The target is a hydrolase from Bacteroidales, and the sequence shown may be one domain of it.

Target sequence: MKIAVDFDGTIVEHAYPAIGKEIPFAVATLKRLQEDRHKLILWSVREGELLEEAVQWCKERGLEFYAVNRDYPEEEAEKNNHFSRKLKADLFIDDRNIGGLPDWGSIYEMVTHKLTFEDIYSGQDDDYQTSRHGNHHRSHHKKGFFARFK

The binder is a 72-residue minibinder; its starting design, the first reference, is: MLSKEEKLKILRDFVKFYKSKGIKNNKKNFFKAAVEFALKSKDYRIKDLLFDLYVKYGGKDITDEDLKEFVQ

The two are predicted to dock like this:
Amino acid sequence: MKIAVDFDGTIVEHAYPAIGKEIPFAVATLKRLQEDRHKLILWSVREGELLEEAVQWCKERGLEFYAVNRDYPEEEAEKNNHFSRKLKADLFIDDRNIGGLPDWGSIYEMVTHKLTFEDIYSGQDDDYQTSRHGNHHRSHHKKGFFARFK
Amino acid sequence: MLSKEEKLKILRDFVKFYKSKGIKNNKKNFFKAAVEFALKSKDYRIKDLLFDLYVKYGGKDITDEDLKEFVQ
């Protein structure tokens, strides 16, 4: 997948124009998703030197993006006149999602196993793997989920 | 760079820490424990190591032999 990832409030805590503290396991998760062959696009309101600082901050931690604020590395800025300002990405990870930003462990599971927020939150007391058997009241059968890790 | 011996010590310490919490073993609790443990260290190399463990063993039973194999 192509995954657009914000920087401030998503990878690091909000401290713009400074770089805040890393949100727990943000970089490790992103590096693993890239190892899993996802293409990561950094999609940030930062520009100029501030954007370069964010890119370098990630690079120092072993995280290099497929593209930065563009659909692909070779995309030229002058062509933006004919393109939507929204990236052509399959998924967007941003702290301004209506539901907020899940923890990076949850993000990893959602991307890797194509889980929804419902899948993550309905199984809060259990493992991320969730199964909806036949009940529209959102109860779930525990037999399959817990039996598999004994 | 962390050596195999250093990695194994860190992972053994983490598993001991996690088991001492006395909580249900699942991916969410494993991740939360990994965050708590990593905050004490401030070493980024530990964060990558713990996340890799989470991916492979999160919510699963982990033996010392599993840890030895993991750090090869």

Every structure described here is a computed model, and whether a substitution strengthens, weakens or preserves binding is likewise judged by computation, not by measurement.

Trial 1 makes two substitutions in the binder, F31Y in helix 2 and F51W in helix 3. Carrying F31Y+F51W, the complex with the target is predicted to be much less stable than the reference, so the starting design stays. In the reference, binder F31 lies against the target's F25, D103, W104 and G105, while binder F51 sits among F25, A28, T29, R32 and Y108. With both changed, the model no longer places the binder with confidence, and no new contacts can be read. Perhaps the added polarity at 31 and the added bulk at 51 both disturb a snug, largely nonpolar fit, but the pair can't say which matters more.

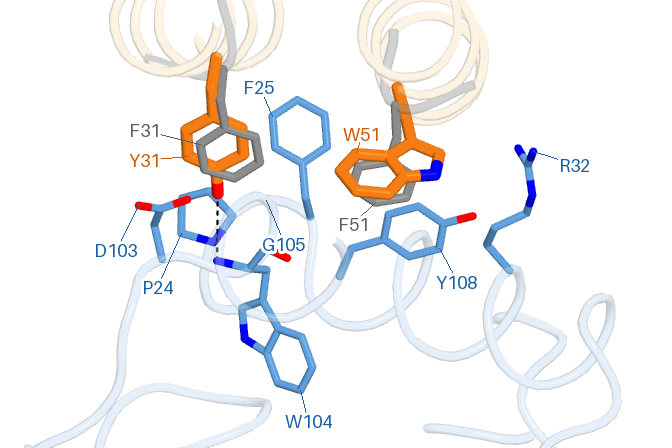
Binder substitutions F31Y and F51W, old side chains gray and new ones orange, near the target's F25, R32, W104, G105 and Y108 in blue. Dashes in these pictures mark polar contacts in a single prediction; the text counts only contacts that most of the models share.

Trial 2 combines K47I and Y54N, both in helix 3 of the binder. After K47I+Y54N, the predicted affinity for the target is much lower, and the reference is unchanged. Binder K47 forms a salt bridge with the target's E22 and touches F25. Binder Y54 lies against G105, hydrogen-bonds to that residue's backbone and also bonds to E109. Isoleucine has no charge to offer E22, and asparagine has no aromatic ring, so both losses may contribute. The placement of the changed binder is uncertain, and the two effects can't be separated here.

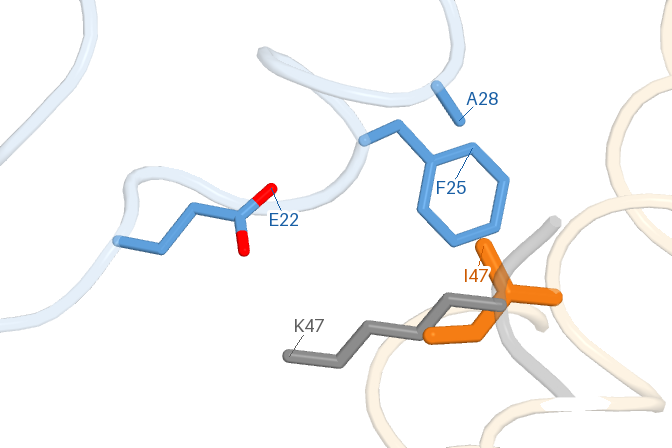
Binder substitution K47I near the target's E22, F25 and A28.

Trial 3 is V55L, a single substitution in helix 3. Assuming the binder acquires V55L, the complex with the target is expected to be less stable, and the reference holds. Binder V55 nestles against the target's R32 and Y108. Leucine is just as greasy but larger, so the likeliest reading is that this spot has little room to spare. No trustworthy arrangement is predicted for the variant, which leaves that reading untested.

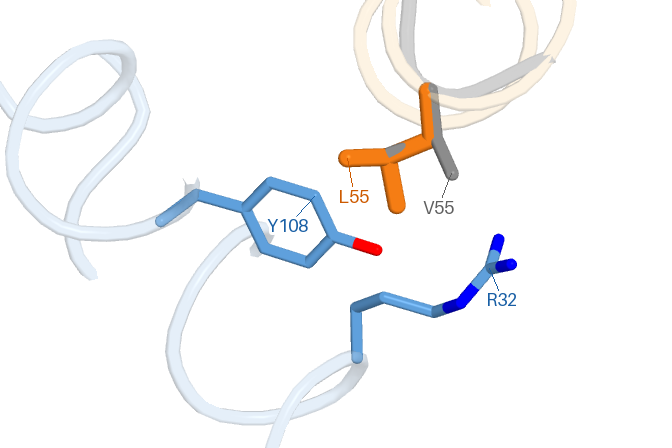
Binder substitution V55L, laid onto the earlier design's pose, near the target's R32 and Y108.

Trial 4 is F51Y, which adds only a hydroxyl group to the phenylalanine. Carrying F51Y, the complex with the target is modelled as much less stable than the reference, which therefore stays. F51 touches F25, A28, T29, R32 and Y108 of the target, more residues than any other binder side chain in the starting design. The hydroxyl probably brings polarity to a place that favors a purely nonpolar ring. The variant's own contacts can't be read reliably.

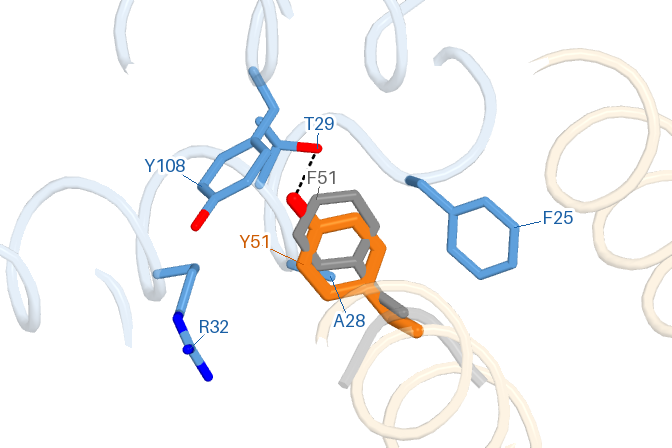
Binder substitution F51Y near the target's F25, A28, T29, R32 and Y108.

Trial 5 is F31Y, now without any partner. After F31Y, the predicted affinity for the target is lower, and the reference is kept. This time the binding pose is readable, and it shifts. Y31 still meets the target's F25, D103 and G105 and gains a hydrogen bond to the backbone of G105, but it loses W104. Elsewhere, binder A38 reaches F25, while binder Y54 gives up its hydrogen bonds to the G105 backbone and to E109. The new polar contact seems not to repay what the shift costs.

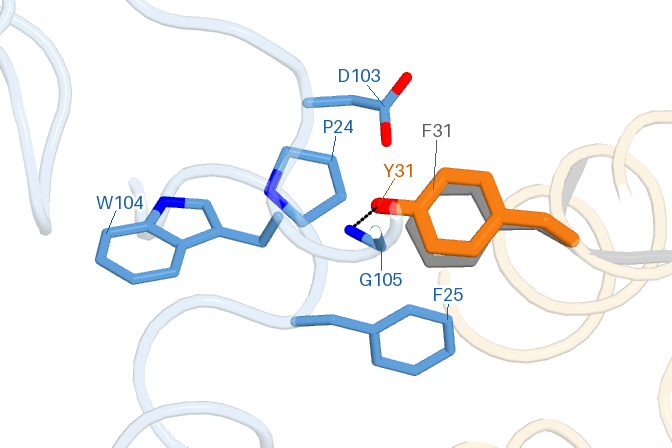
Binder substitution F31Y, with the old binder laid onto the new pose, near the target's P24, F25, D103, W104 and G105.

Trial 6 is D48F, in helix 3. Assuming the binder acquires D48F, the complex with the target is predicted to be less stable, so the reference does not change. Binder D48 forms a salt bridge with the target's K31. Phenylalanine carries no charge, and the loss of that pairing is a reasonable explanation, though the model does not settle where the new ring goes.

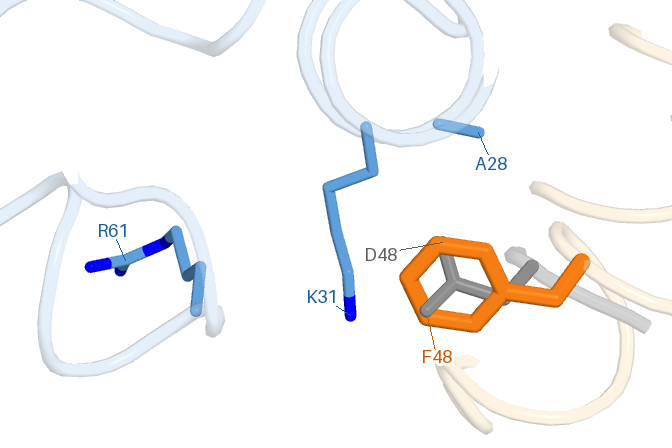
Binder substitution D48F near the target's A28, K31 and R61.

Trial 7 is L50F, also in helix 3. Carrying L50F, the complex with the target appears, by prediction, less stable than the reference, which remains in place. Binder L50 has one target contact, F25. An aromatic ring might be expected to suit another aromatic ring, yet the prediction goes the other way. The larger side chain may be crowded here, but with no dependable pose the contacts do not show it.

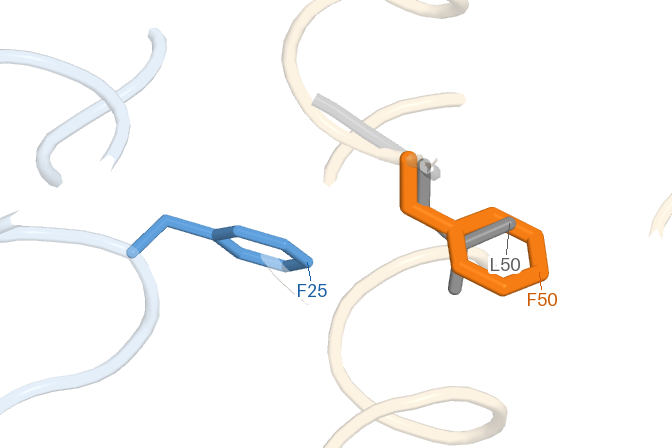
Binder substitution L50F, laid onto the earlier design's pose, near the target's F25.

Trial 8 is Y54N, separated from K47I. After Y54N, the predicted affinity for the target is much lower, and the reference stands. The substitution alone is thus enough for a large predicted loss, though the share of K47I in the earlier pair remains unknown. Asparagine is polar but small and has no ring, so it probably can't cover G105 of the target as tyrosine does. Its modelled position is not reliable.

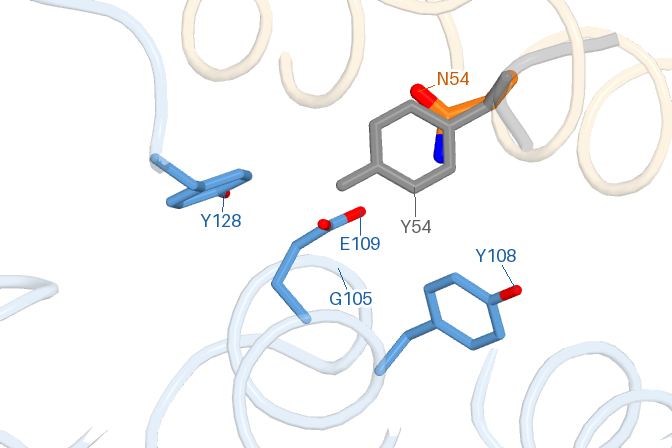
Binder substitution Y54N, laid onto the earlier design's pose, near the target's G105, Y108, E109 and Y128.

Trial 9 is N25H, in a loop of the binder. Assuming the binder acquires N25H, the complex with the target is expected to be less stable, so the reference is retained. Neither N25 nor H25 has a steady contact with the target, and the one recorded change is a gain, with binder A38 now touching F25. The contacts do not explain this result.

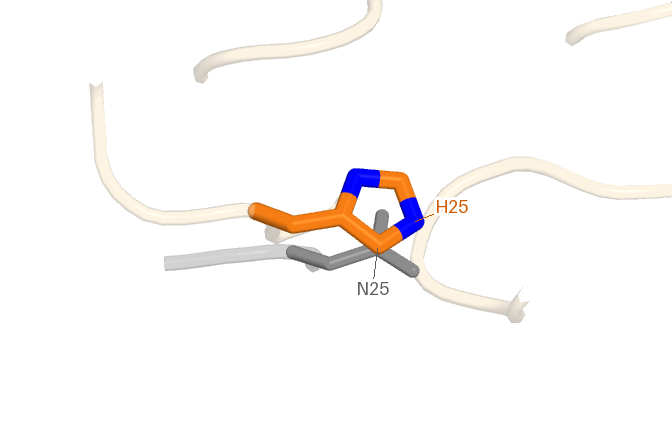
Binder substitution N25H, with no target residue close enough to be drawn.

Trial 10 joins K28I to F31Y, both in helix 2. Carrying K28I+F31Y, the complex with the target is computed to be much less stable than the reference, which stays as it was. Binder K28 lies against the target's Q124 at the edge of the site. F31Y alone gives a plain loss and the pair a large one, which hints that replacing a charged lysine with a greasy isoleucine adds harm. K28I is not tested alone, however, and the pair has no clear pose.

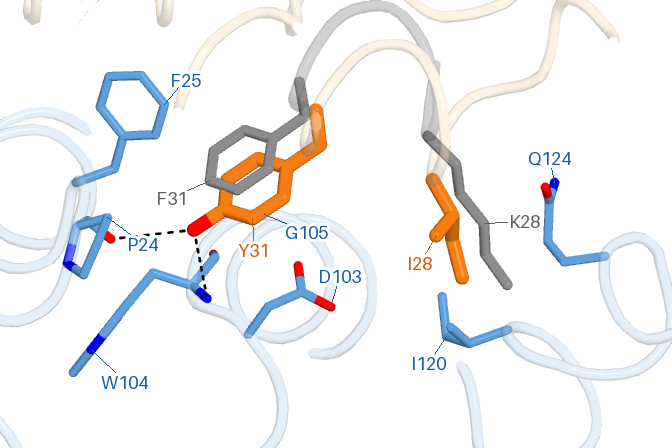
Binder substitutions K28I and F31Y near the target's F25, D103, W104, G105, I120 and Q124.

Trial 11 is Y54W. After Y54W, the predicted affinity for the target is higher, and the variant becomes the new reference. W54 gives up tyrosine's hydrogen bonds to the G105 backbone and to E109, but lies against G105, Y108 and E109 of the target. Broader aromatic contact appears to be worth more here than the two hydrogen bonds, which also fits the large loss with asparagine. In addition, binder K28 touches D127 and binder A38 touches F25.

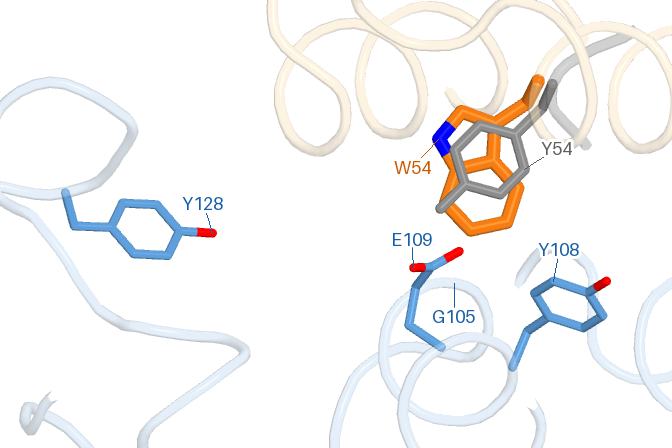
Binder substitution Y54W near the target's G105, Y108, E109 and Y128.

Trial 12 is F51D, made in the design that now carries W54. Assuming the binder acquires F51D, the complex with the target is predicted to be much less stable, and the W54 design remains the reference. A negative charge replaces the ring that meets F25, A28, T29, R32 and Y108. Although the target's R32 is positive, one possible ion pair seems a poor exchange for the lost nonpolar contact. The model offers no settled pose.

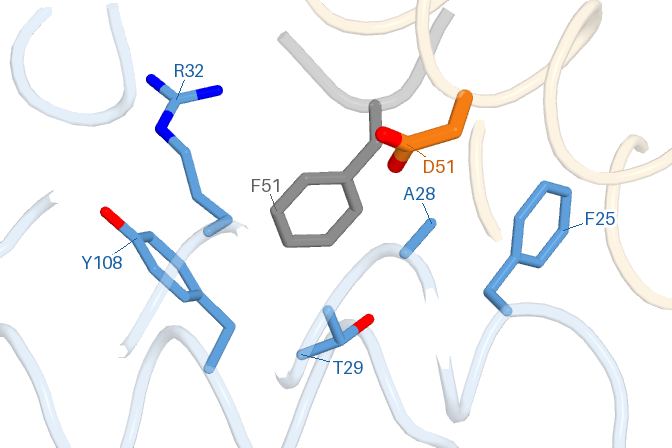
Binder substitution F51D near the target's F25, A28, T29, R32 and Y108.

Trial 13 is F51A, at the same position. Carrying F51A, the complex with the target appears far less stable than the reference in the prediction, and nothing is carried forward. Alanine is nonpolar but much smaller, so it probably leaves much of the phenylalanine's space empty. Being greasy is apparently not enough at this position; size counts too. Again, the new contacts are not resolved.

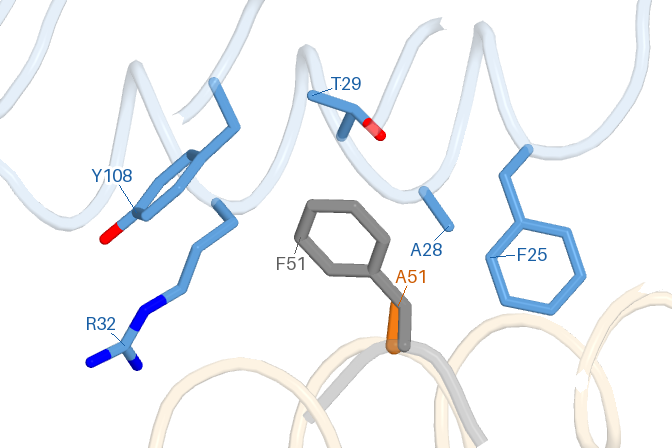
Binder substitution F51A near the target's F25, A28, T29, R32 and Y108.

Trial 14 pairs D48W with V55Q, both in helix 3. After D48W+V55Q, the predicted affinity for the target is much lower, so the reference stays. The first substitution removes the negative charge facing the target's K31, as D48F does. The second puts a longer, polar side chain where valine meets R32 and Y108. Either could hurt, and the trial does not divide the loss between them or give a firm pose.

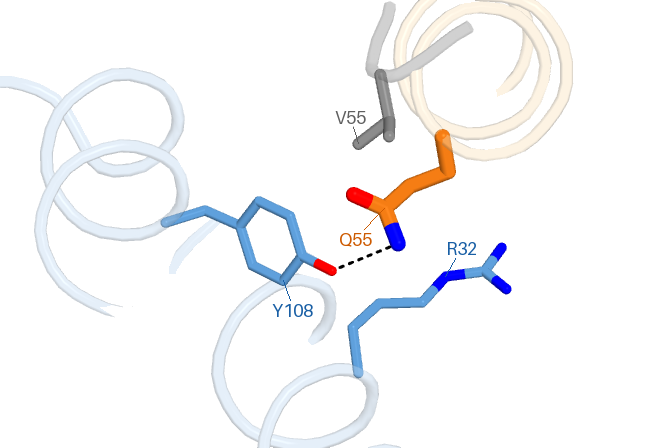
Binder substitution V55Q near the target's R32 and Y108.

Trial 15 pairs K28R in helix 2 with Y44Q in helix 3. Assuming the binder acquires K28R+Y44Q, the complex with the target is expected to be much more stable, and this design becomes the reference. R28 keeps the side-chain hydrogen bond that K28 makes to the backbone of the target's I120. It also touches D127 and Y128, and its own backbone hydrogen-bonds to D127. Q44 touches V27 as well as R61, where Y44 meets only R61, and binder L50 regains F25. Arginine's larger charged group may suit the acidic D127, but the gain belongs to the pair.

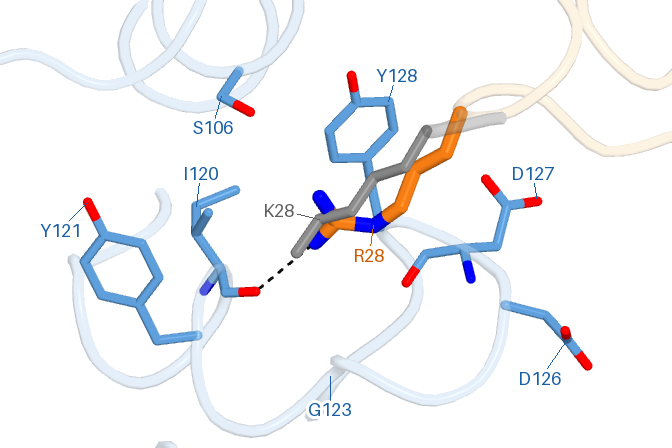
Binder substitution K28R near the target's I120, D126, D127 and Y128.

Trial 16 is L39M, in helix 2. Carrying L39M, the complex with the target is predicted to be about as stable as the reference, which is kept. Neither side chain has a steady contact with the target, and the two are similar in size and polarity, so little change is unsurprising.

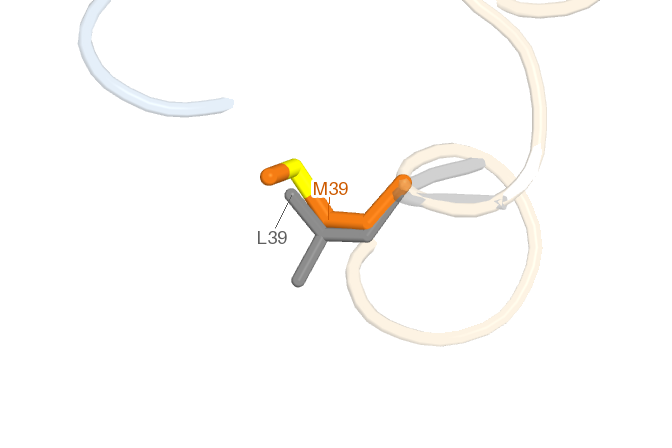
Binder substitution L39M, with no target residue close enough to be drawn.

Trial 17 pairs A34R in helix 2 with D52Y in helix 3. After A34R+D52Y, the predicted affinity for the target is much lower, and the reference is unchanged. Binder A34 is a small residue touching F25, and arginine there is both bulky and charged. Binder D52 forms a salt bridge with the target's R32, which tyrosine can't replace, although D52 also sits near the like-charged E35. The pose is unclear and the blame can't be divided.

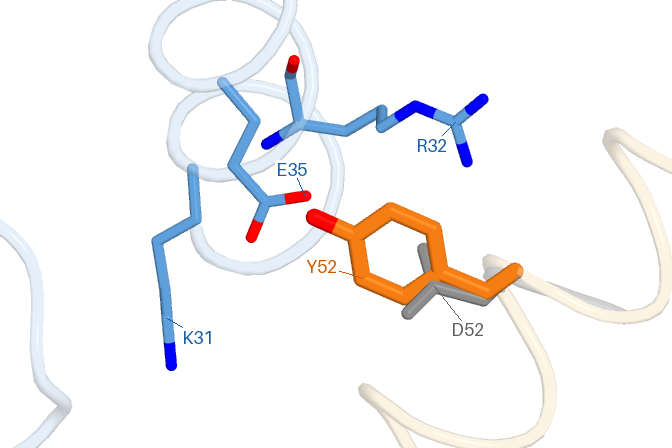
Binder substitution D52Y, laid onto the earlier design's pose, near the target's K31, R32 and E35.

Trial 18 pairs V35W in helix 2 with D52N in helix 3. Assuming the binder acquires V35W+D52N, the complex with the target is predicted to be more stable, and the pair is carried forward. W35 keeps valine's contacts with P24 and F25 and adds E22. N52 trades the salt bridge with R32 for a hydrogen bond and no longer brings a negative charge near E35. Some contacts from binder K27 and R28 disappear, so the gain comes despite losses at that edge. Wider aromatic contact is a plausible cause, but the two substitutions are not tested apart.

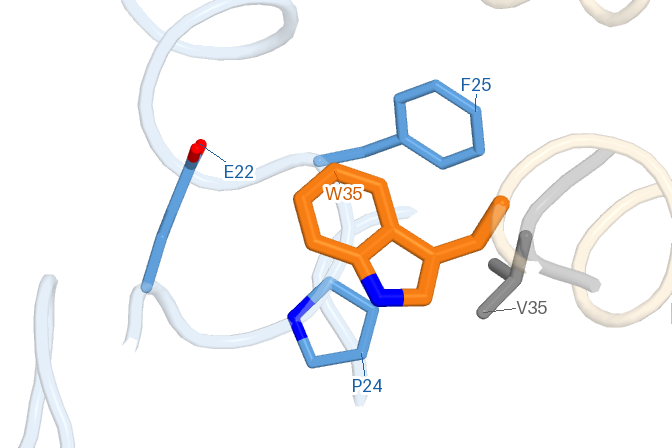
Binder substitution V35W near the target's E22, P24 and F25.

The design from trial 18 is the overall best, predicted to bind far better than the start, with a confidently modelled interface: MLSKEEKLKILRDFVKFYKSKGIKNNKRNFFKAAWEFALKSKDQRIKDLLFNLWVKYGGKDITDEDLKEFVQ

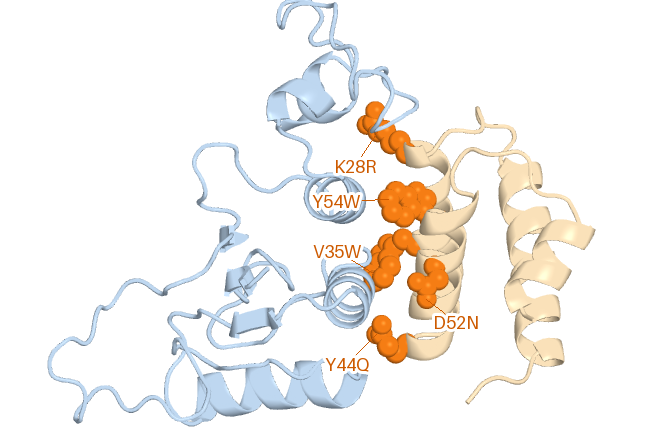
The whole final complex, target pale blue and binder pale orange, with the side chains that differ from the start as orange spheres.

For this target, the predictions favor a nonpolar, aromatic core on the binder, ringed by charges that answer the target's own. Position 51 is the strictest: phenylalanine is favored among F25, A28, T29, R32 and Y108, and tyrosine, aspartate and alanine each bring a large predicted loss. Phenylalanine is also favored at 31, beside F25, W104 and G105. Position 54 favors a broad ring, tryptophan over tyrosine, and not asparagine. Valine at 55 and leucine at 50 are favored over their larger replacements, leucine and phenylalanine.

Around this core, the predictions favor aspartate at 48, facing K31. Lysines at 47, 27 and 24 face E22, E109 and D126, but 47 is tested only in a pair and the other two not at all. Arginine at 28 with glutamine at 44, and tryptophan at 35 with asparagine at 52, are favored as pairs, so their separate worth is open. What the predictions advise against is polarity or lost volume at 51, extra bulk at 50 and 55, and uncharged replacements at 48. Positions without target contact still deserve care: L39M changes little, yet N25H is predicted to weaken binding for reasons the contacts do not reveal.